Biochemist: The target is the small subunit of bacterial acetolactate synthase: MSETPNQSVLRLTVKNHPGVMSHVCGLFTRRSYNLEGIMVRPLQRTKSEHSRMWLLVNEEDKLEQIISQTSKLVDVMDVEQHAVAGSVFEETDGFFGG

The starting binder is a nanobody: QVQLVESGGGLVQPGGSLRLSCAASGFTFKYTMMTWVRQAPGKGPEWIAVIYTNGNTERTDSTKGRFTISRDNAKNTLYLQMTSLKPEDTALYYCAKDYDFDGRPKYRGPGTQVTVSS

In silico complex, binder last:
């Protein structure tokens, strides 16, 4: 009866290299784990040498495994788990008809 | 709350070695990149080294390979092994989380003083 599933946002700091986004998405595909949203922006204070990625995910039994695997990807420097409340995905939900 | 507490500093003679430690709590250490930064008197902060979640490291050229960053995820502890210390290495050394690479980390510890003198 919940109108939204339990969800989390994974915030990654990554090197701004070609293919980093594809590597992240490819991992989720190989593990059959849906990405419900993705936002990527360069970190301006790094002169765009690094980027932040936010991944909206459903909380499933494999969440810990996917976080661990994401943390091992080339060019991924850290992974933090955050609540959806206050995130870019909550703030833009009405824009996308959420 | 995020806590970072450094230790291992002290007075050492030129050519000596020290191992700094940073005890971390209040966040998932193993998924967090960690950074060492130093600040000498009258100077701005200087990034020293970073260690990623996957164990890869980067370090500043200014230390010419004398300093090695490492981590122990089981103990939530970050390390800096310093060798061949020189007087110009005298500084306050602190660890940081959420370093944005412009020298202004969002979370840092109070630091541990390293003084290299005869």
């Amino acid at each position: 009866m919940s109108e939204t599933p339990n969800q989390s946002v994974l915030r990654l700091t990554v090197k701004n290299h070609p293919g980093v986004m594809s590597h992240v998405c490819g991992l989720f595909t190989r593990r059959s784990y849906n990405l419900e949203g993705i936002m990527v922006r360069p970190l301006q204070r790094t002169k765009s040498e690094h980027s932040r990625m936010w991944l909206l995910v459903n909380e499933e039994d494999k969440l810990e495994q996917i976080i661990s695997q994401t943390s091992k990807l080339v060019d991924v420097m850290d992974v933090e788990q955050h609540a959806v409340a206050g995130s870019v995905f909550e703030e833009t939900d009405g824009f996308f008809g959420g | 709350q995020v806590q970072l507490v450094e230790s291992g500093g002290g007075l050492v003679q030129p050519g000596g070695s020290l191992r700094l430690s940073c005890a971390a709590s209040g966040f998932t250490f193993k998924y967090t990149m960690m950074t060492w930064v130093r600040q000498a008197p009258g100077k701005g902060p200087e990034w020293i080294a970073v260690i990623y979640t996957n164990g890869n490291t980067e370090r500043t050229d200014s230390t010419k390979g004398r300093f090695t960053i490492s981590r122990d995820n089981a103990k939530n502890t970050l390390y800096l092994q310093m060798t061949s210390l020189k007087p110009e290495d005298t500084a306050l050394y602190y660890c940081a989380k959420d370093y944005d690479f412009d020298g202004r980390p969002k979370y840092r510890g109070p630091g541990t003083q390293v003084t290299v003198s005869s």

Where does it sit?

Structural biologist: All structures and binding effects here are computed, not measured, and numbering runs sequentially along each chain. The binder's CDR1 and CDR2 meet a target helix bearing I67, S68 and S71 and a strand running through M77, D78 and V79. CDR3 forms salt bridges with target R11 and E80 and reaches toward R45 and H50.

Biochemist: Would you expect the first trial, Y31K with Y52V, to help this binder engage the target?

Structural biologist: No, it should hinder engagement. Binder Y31 lies against target I67, S68 and S71, while binder Y52 touches target M77 and hydrogen-bonds to K15. The variant cannot be placed reliably, so blaming the loss of those rings is an inference.

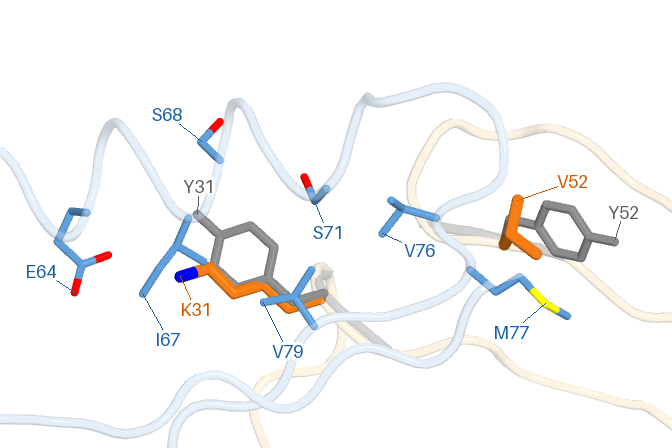
Y31K and Y52V overlaid on the earlier pose near target I67, S71 and M77, with old side chains gray, new ones orange and target residues blue. Dashes in these pictures mark polar contacts in a single prediction; the text counts only contacts that most of the models share.

Biochemist: Suppose Y52D and D102N were present. Would this become a poorer binder?

Structural biologist: No, a far better one is predicted, and both mutations carry forward. Position 52 keeps target M77 but leaves K15, and position 102 still touches target R45. Binder E58 trades its salt bridge with target K15 for a hydrogen bond to H50, and binder F101 gains target L43. The loops may settle more comfortably, but neither mutation can take sole credit.

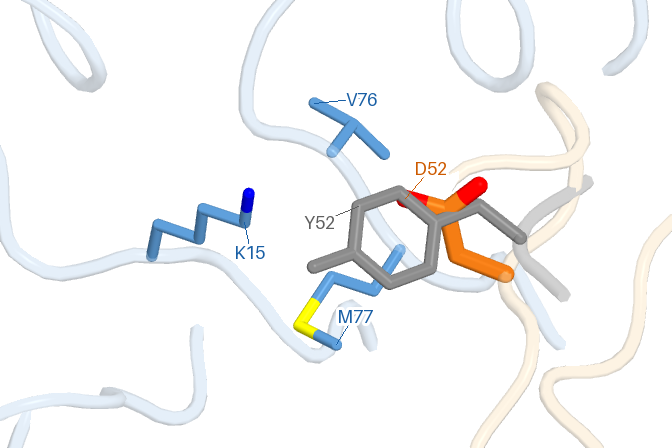
Y52D with target K15, V76 and M77.

Biochemist: Does Y31T show enhanced affinity over the best design so far?

Structural biologist: No, predicted affinity is greatly diminished. The tyrosine covers target E64, I67, S68 and S71 and hydrogen-bonds to E64. Threonine keeps only S71 and the backbone bond to target V79, and binder F101 loses target H50. The short side chain probably cannot span the helix face.

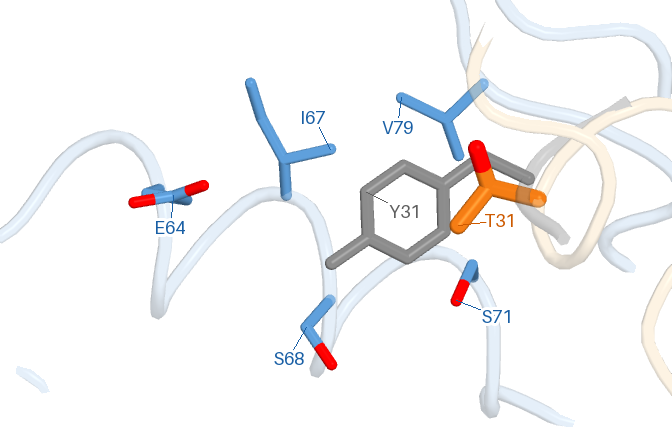
Y31T with target E64, I67, S68 and S71.

Biochemist: Would D52F with N102D help or hurt the interaction?

Structural biologist: Hurt, and badly, in the prediction. Phenylalanine touches target M77 as aspartate does, and binder D102 adds a salt bridge to target R45. Binder E58 switches back from target H50 to K15. Extra salt bridges evidently do not guarantee a better design.

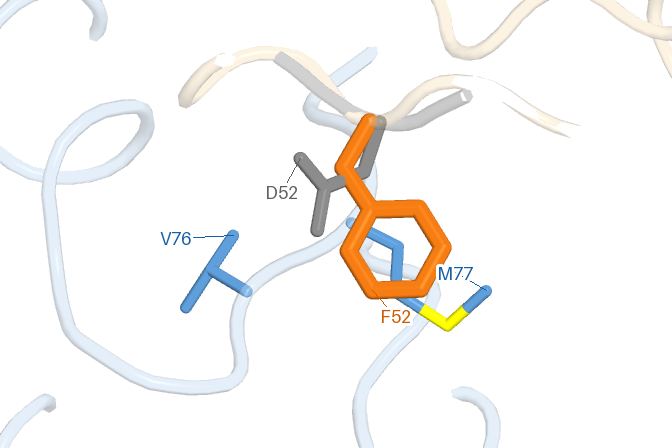
D52F with target V76 and M77.

Biochemist: Is D98S with D100S a neutral change for binding?

Structural biologist: No, it is predicted to be very detrimental. Binder D98 pairs with target R11, whereas binder D100 only grazes target L43 and R52. Removing two acids near arginines may spoil the charge match, though the variant has no dependable pose to confirm that.

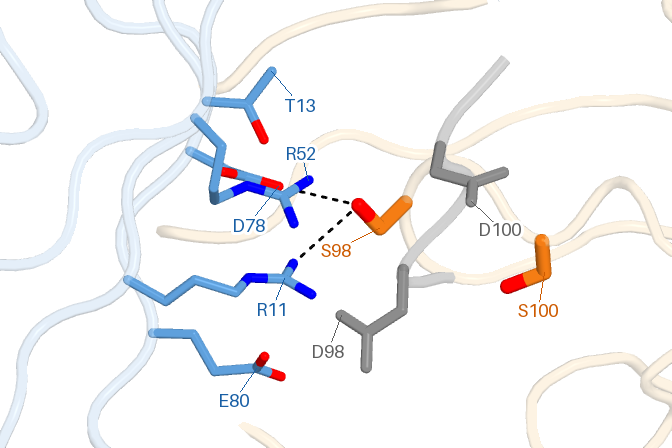
D98S and D100S with target R11, R52 and E80.

Biochemist: How does D98N stack up against the best design so far?

Structural biologist: Behind it on predicted binding. The salt bridge to target R11 gives way to hydrogen bonds with R11 and D78, while binder T53 and F101 lose contacts. Since the amide is similar in size, the negative charge seems worth having even near target E80.

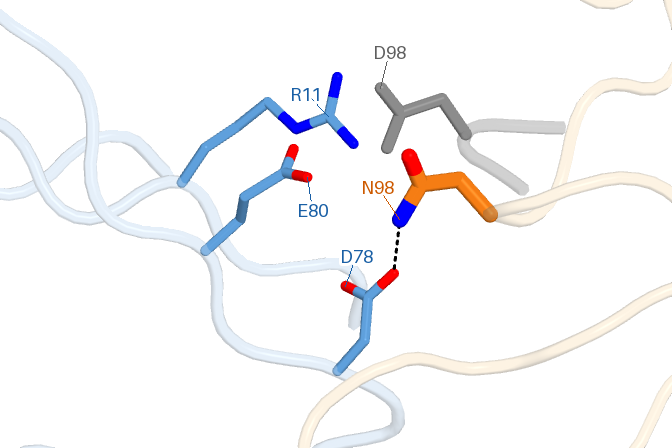
D98N with target R11, D78 and E80.

Biochemist: Would you expect T53A with F101G to help engagement?

Structural biologist: No, it should hinder it. Alanine keeps the backbone bond to target M77 but loses threonine's hydrogen bond to the S71 backbone and its packing against S71, M77 and D78. Glycine gives up the ring's contacts with target L43, T46 and H50, merely brushing R45 and T46. Either loss could contribute.

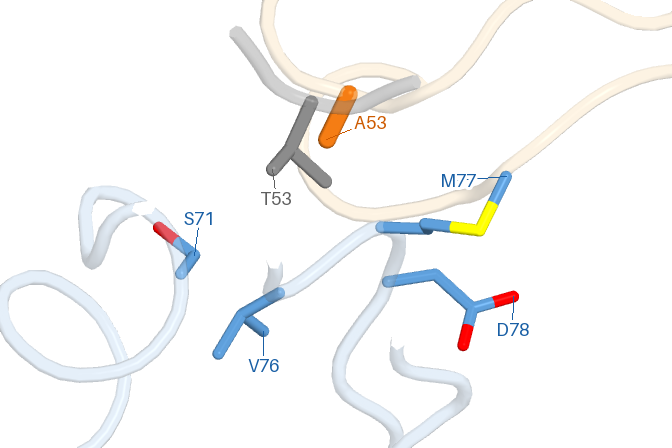
T53A with target S71, M77 and D78.

Biochemist: Suppose M33Y and D52Y were present. Would the binder be poorer?

Structural biologist: Yes, far poorer by prediction. Binder M33 nestles against target T13, M77 and D78, and binder D52 also meets M77. Two rings might crowd that patch, but the variant's placement is too uncertain to tell.

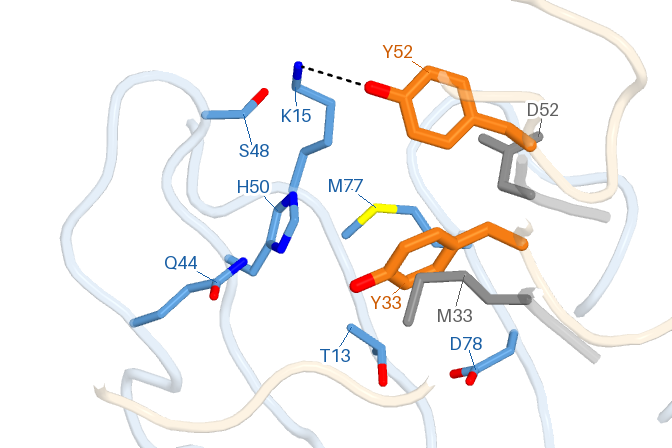
M33Y and D52Y with target T13, K15, M77 and D78.

Biochemist: Does F101K enhance affinity over the best design so far?

Structural biologist: No, predicted affinity is comparable, and the mutation is not kept. Lysine abandons target L43, T46 and H50 and just skims Q44, while binder Y99 picks up target R45. The ring looks dispensable, which suggests T53A matters in the earlier pair, although glycine could carry its own cost.

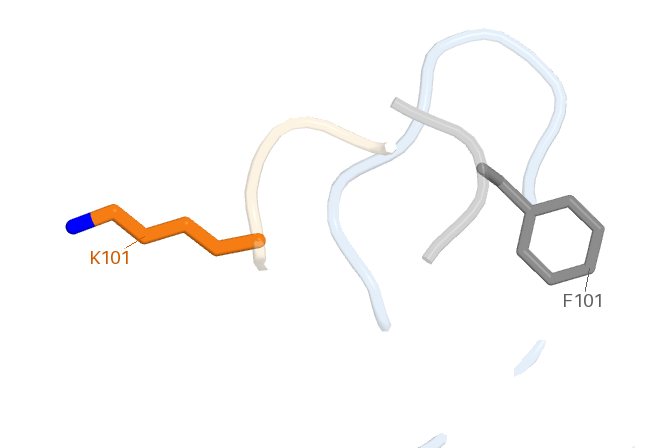
F101K, with the old binder overlaid on the new pose.

Biochemist: Would M33Y with R104E help or hurt?

Structural biologist: It is expected to hurt greatly. Binder R104 has no lasting target contact, so suspicion falls on replacing the methionine against target T13, M77 and D78. No trustworthy pose emerges, however, and the charge reversal could also matter.

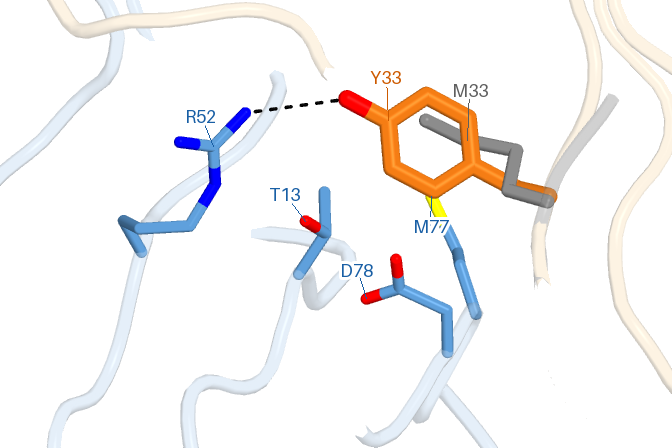
M33Y with target T13, R52, M77 and D78.

Biochemist: Is N54S with D98E neutral?

Structural biologist: No, it is computed to be detrimental. Binder N54 hydrogen-bonds to the backbone of target S71 and L73 and rests on K72, while serine scarcely reaches that region. Glutamate preserves the salt bridge to target R11, so the lost hydrogen bonds are the more visible explanation.

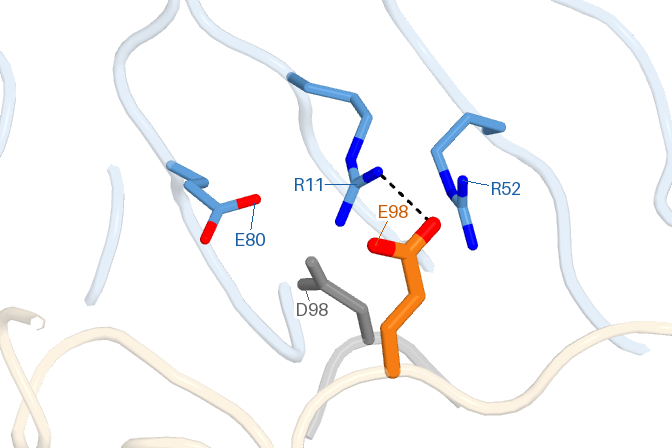
D98E with target R11, R52 and E80.

Biochemist: How does M33Y with T53V compare with the best design so far?

Structural biologist: Far behind it on predicted binding. Both positions keep their packing partners, but valine lacks the hydroxyl that bonds to the target S71 backbone. Binder K97 also comes near the like-charged target R11. These changes, or tyrosine's bulk, could be responsible.

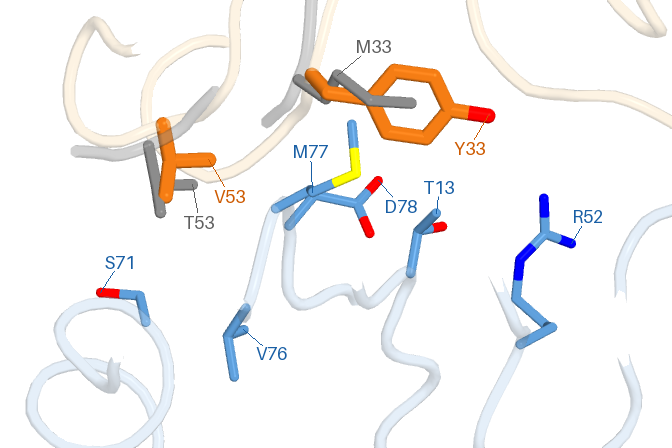
T53V and M33Y with target T13, S71, M77 and D78.

Biochemist: Would you expect N54L to help engagement?

Structural biologist: No, it should hinder it. Leucine still rests on target K72, but its side chain cannot hydrogen-bond to the S71 and L73 backbone. Binder V50 also replaces binder T53 in packing against target M77. Exposed backbone at the helix end probably prefers a polar partner.

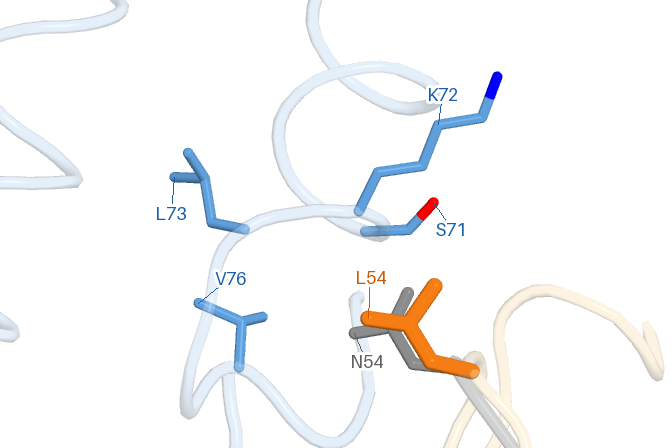
N54L with target S71, K72 and L73.

Biochemist: Suppose P105Y were present. Would this be a poorer binder?

Structural biologist: No, a better one is predicted, and it becomes the best design so far. Neither residue touches the target consistently, so contacts do not explain the gain. Replacing proline might let CDR3 adopt a more suitable shape.

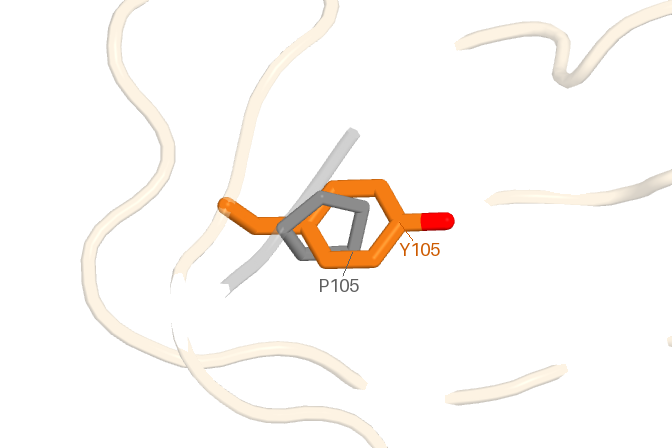
P105Y in the binder, with no target residue close enough to draw.

Biochemist: Does D52P with D100E enhance affinity over that design?

Structural biologist: No, predicted affinity is diminished. Proline keeps the contact with target M77, and position 100 stays marginal, near target L43. Binder N54 gains a bond to the target V74 backbone but leaves K72, perhaps because proline reshapes CDR2.

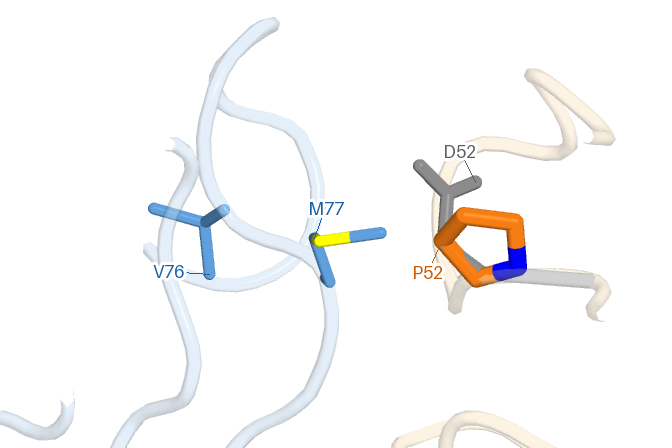
D52P with target V76 and M77.

Biochemist: Would M33Y with Y105R help or hurt?

Structural biologist: Hurt considerably, according to the prediction. This replaces both the methionine against target T13, M77 and D78 and the helpful tyrosine at binder position 105. Without a credible pose, the structural cause remains open.

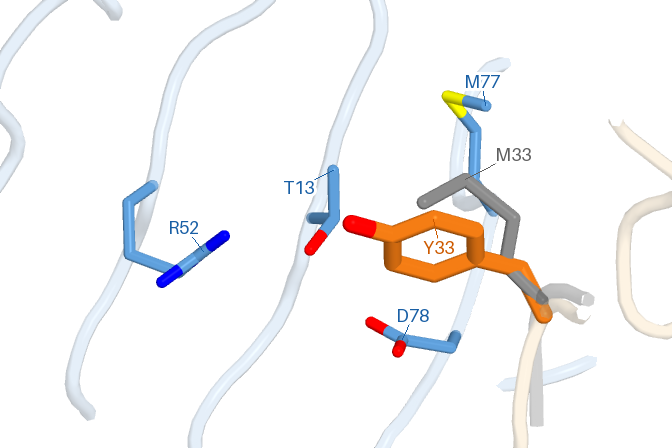
M33Y with target T13, M77 and D78.

Biochemist: Is Y31T neutral now that the binder carries Y105?

Structural biologist: No, it is again predicted to be very detrimental. Threonine adds a hydrogen bond to the target V79 backbone but loses target E64, I67 and S68. That bond apparently cannot replace the ring's coverage of the helix.

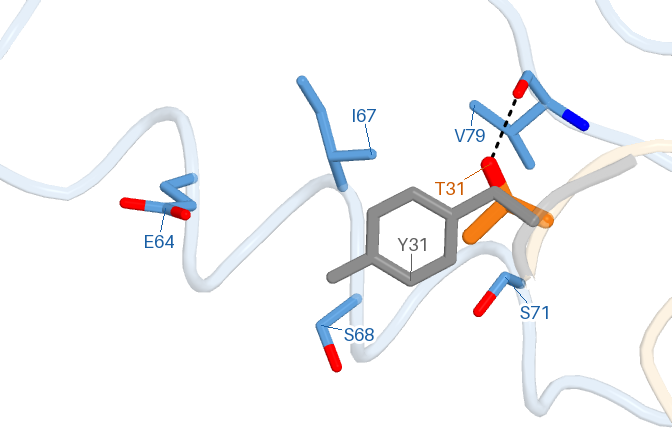
Y31T with target E64, I67, S68 and V79.

Biochemist: How does E58R with D98E stack up against the best design so far?

Structural biologist: Far behind in modelled binding. Position 58 swaps a hydrogen bond to target H50 for a salt bridge with E49, and position 98 still pairs with target R11. The contacts do not explain so large a drop, though both trials containing D98E fare poorly.

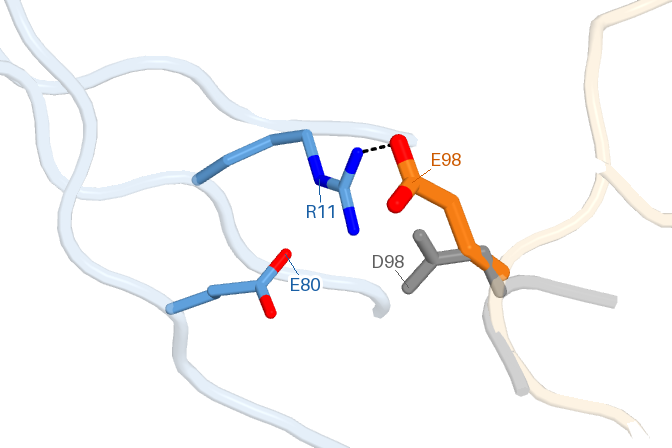
D98E with target R11 and E80.

Biochemist: Would you expect N54Q with Y99W to help engagement?

Structural biologist: Yes, it should help, and both mutations are kept. Glutamine retains target K72 and the bonds to the S71 and L73 backbone, adding one to the V76 backbone. Position 99 keeps its backbone bond to target R52, while binder T53 loses packing against target M77. The longer amide may fit better, but this trial does not separate it from the tryptophan.

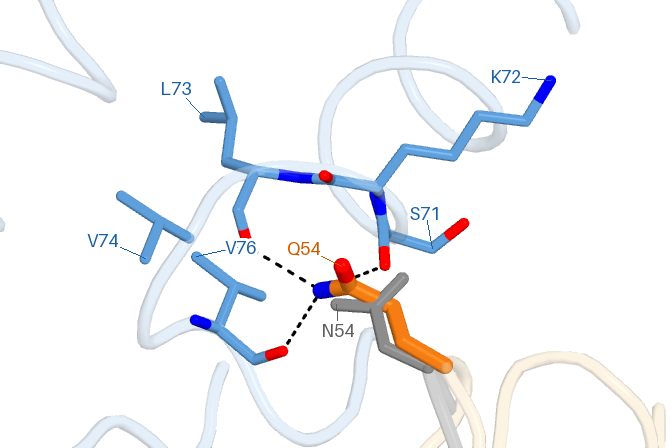
N54Q with target S71, K72, L73 and V76.

Biochemist: Which design is best overall?

Structural biologist: The one carrying Y52D, N54Q, Y99W, D102N and P105Y, which has a confidently modelled interface and is predicted to bind far better than the start: QVQLVESGGGLVQPGGSLRLSCAASGFTFKYTMMTWVRQAPGKGPEWIAVIDTQGNTERTDSTKGRFTISRDNAKNTLYLQMTSLKPEDTALYYCAKDWDFNGRYKYRGPGTQVTVSS

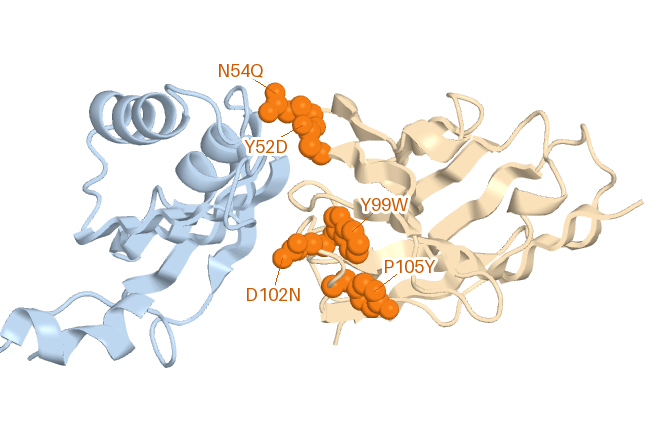
The final complex, with the target pale blue, the binder pale orange and side chains that differ from the start as orange spheres.

Biochemist: So what does this target want from a binder?

Structural biologist: The predictions favor tyrosine at binder position 31 to cover the target helix, and methionine at 33 against target T13, M77 and D78. They favor side chains that hydrogen-bond to the target backbone around S71 to V76, namely threonine at binder position 53 and an amide at 54. Aspartate at 98 suits target R11, while binder K97, never varied, pairs with target E80.

Binder D52 with N102, and Q54 with W99, are supported as pairs. Binder Y105 helps without steady contact, whereas position 101 tolerates lysine despite losing its packing.

The predictions argue against shrinking binder Y31, removing the polar groups at 53 or 54, or neutralizing 98. Tyrosine at 33 and glutamate at 98 also look best avoided, although each appears only alongside other mutations.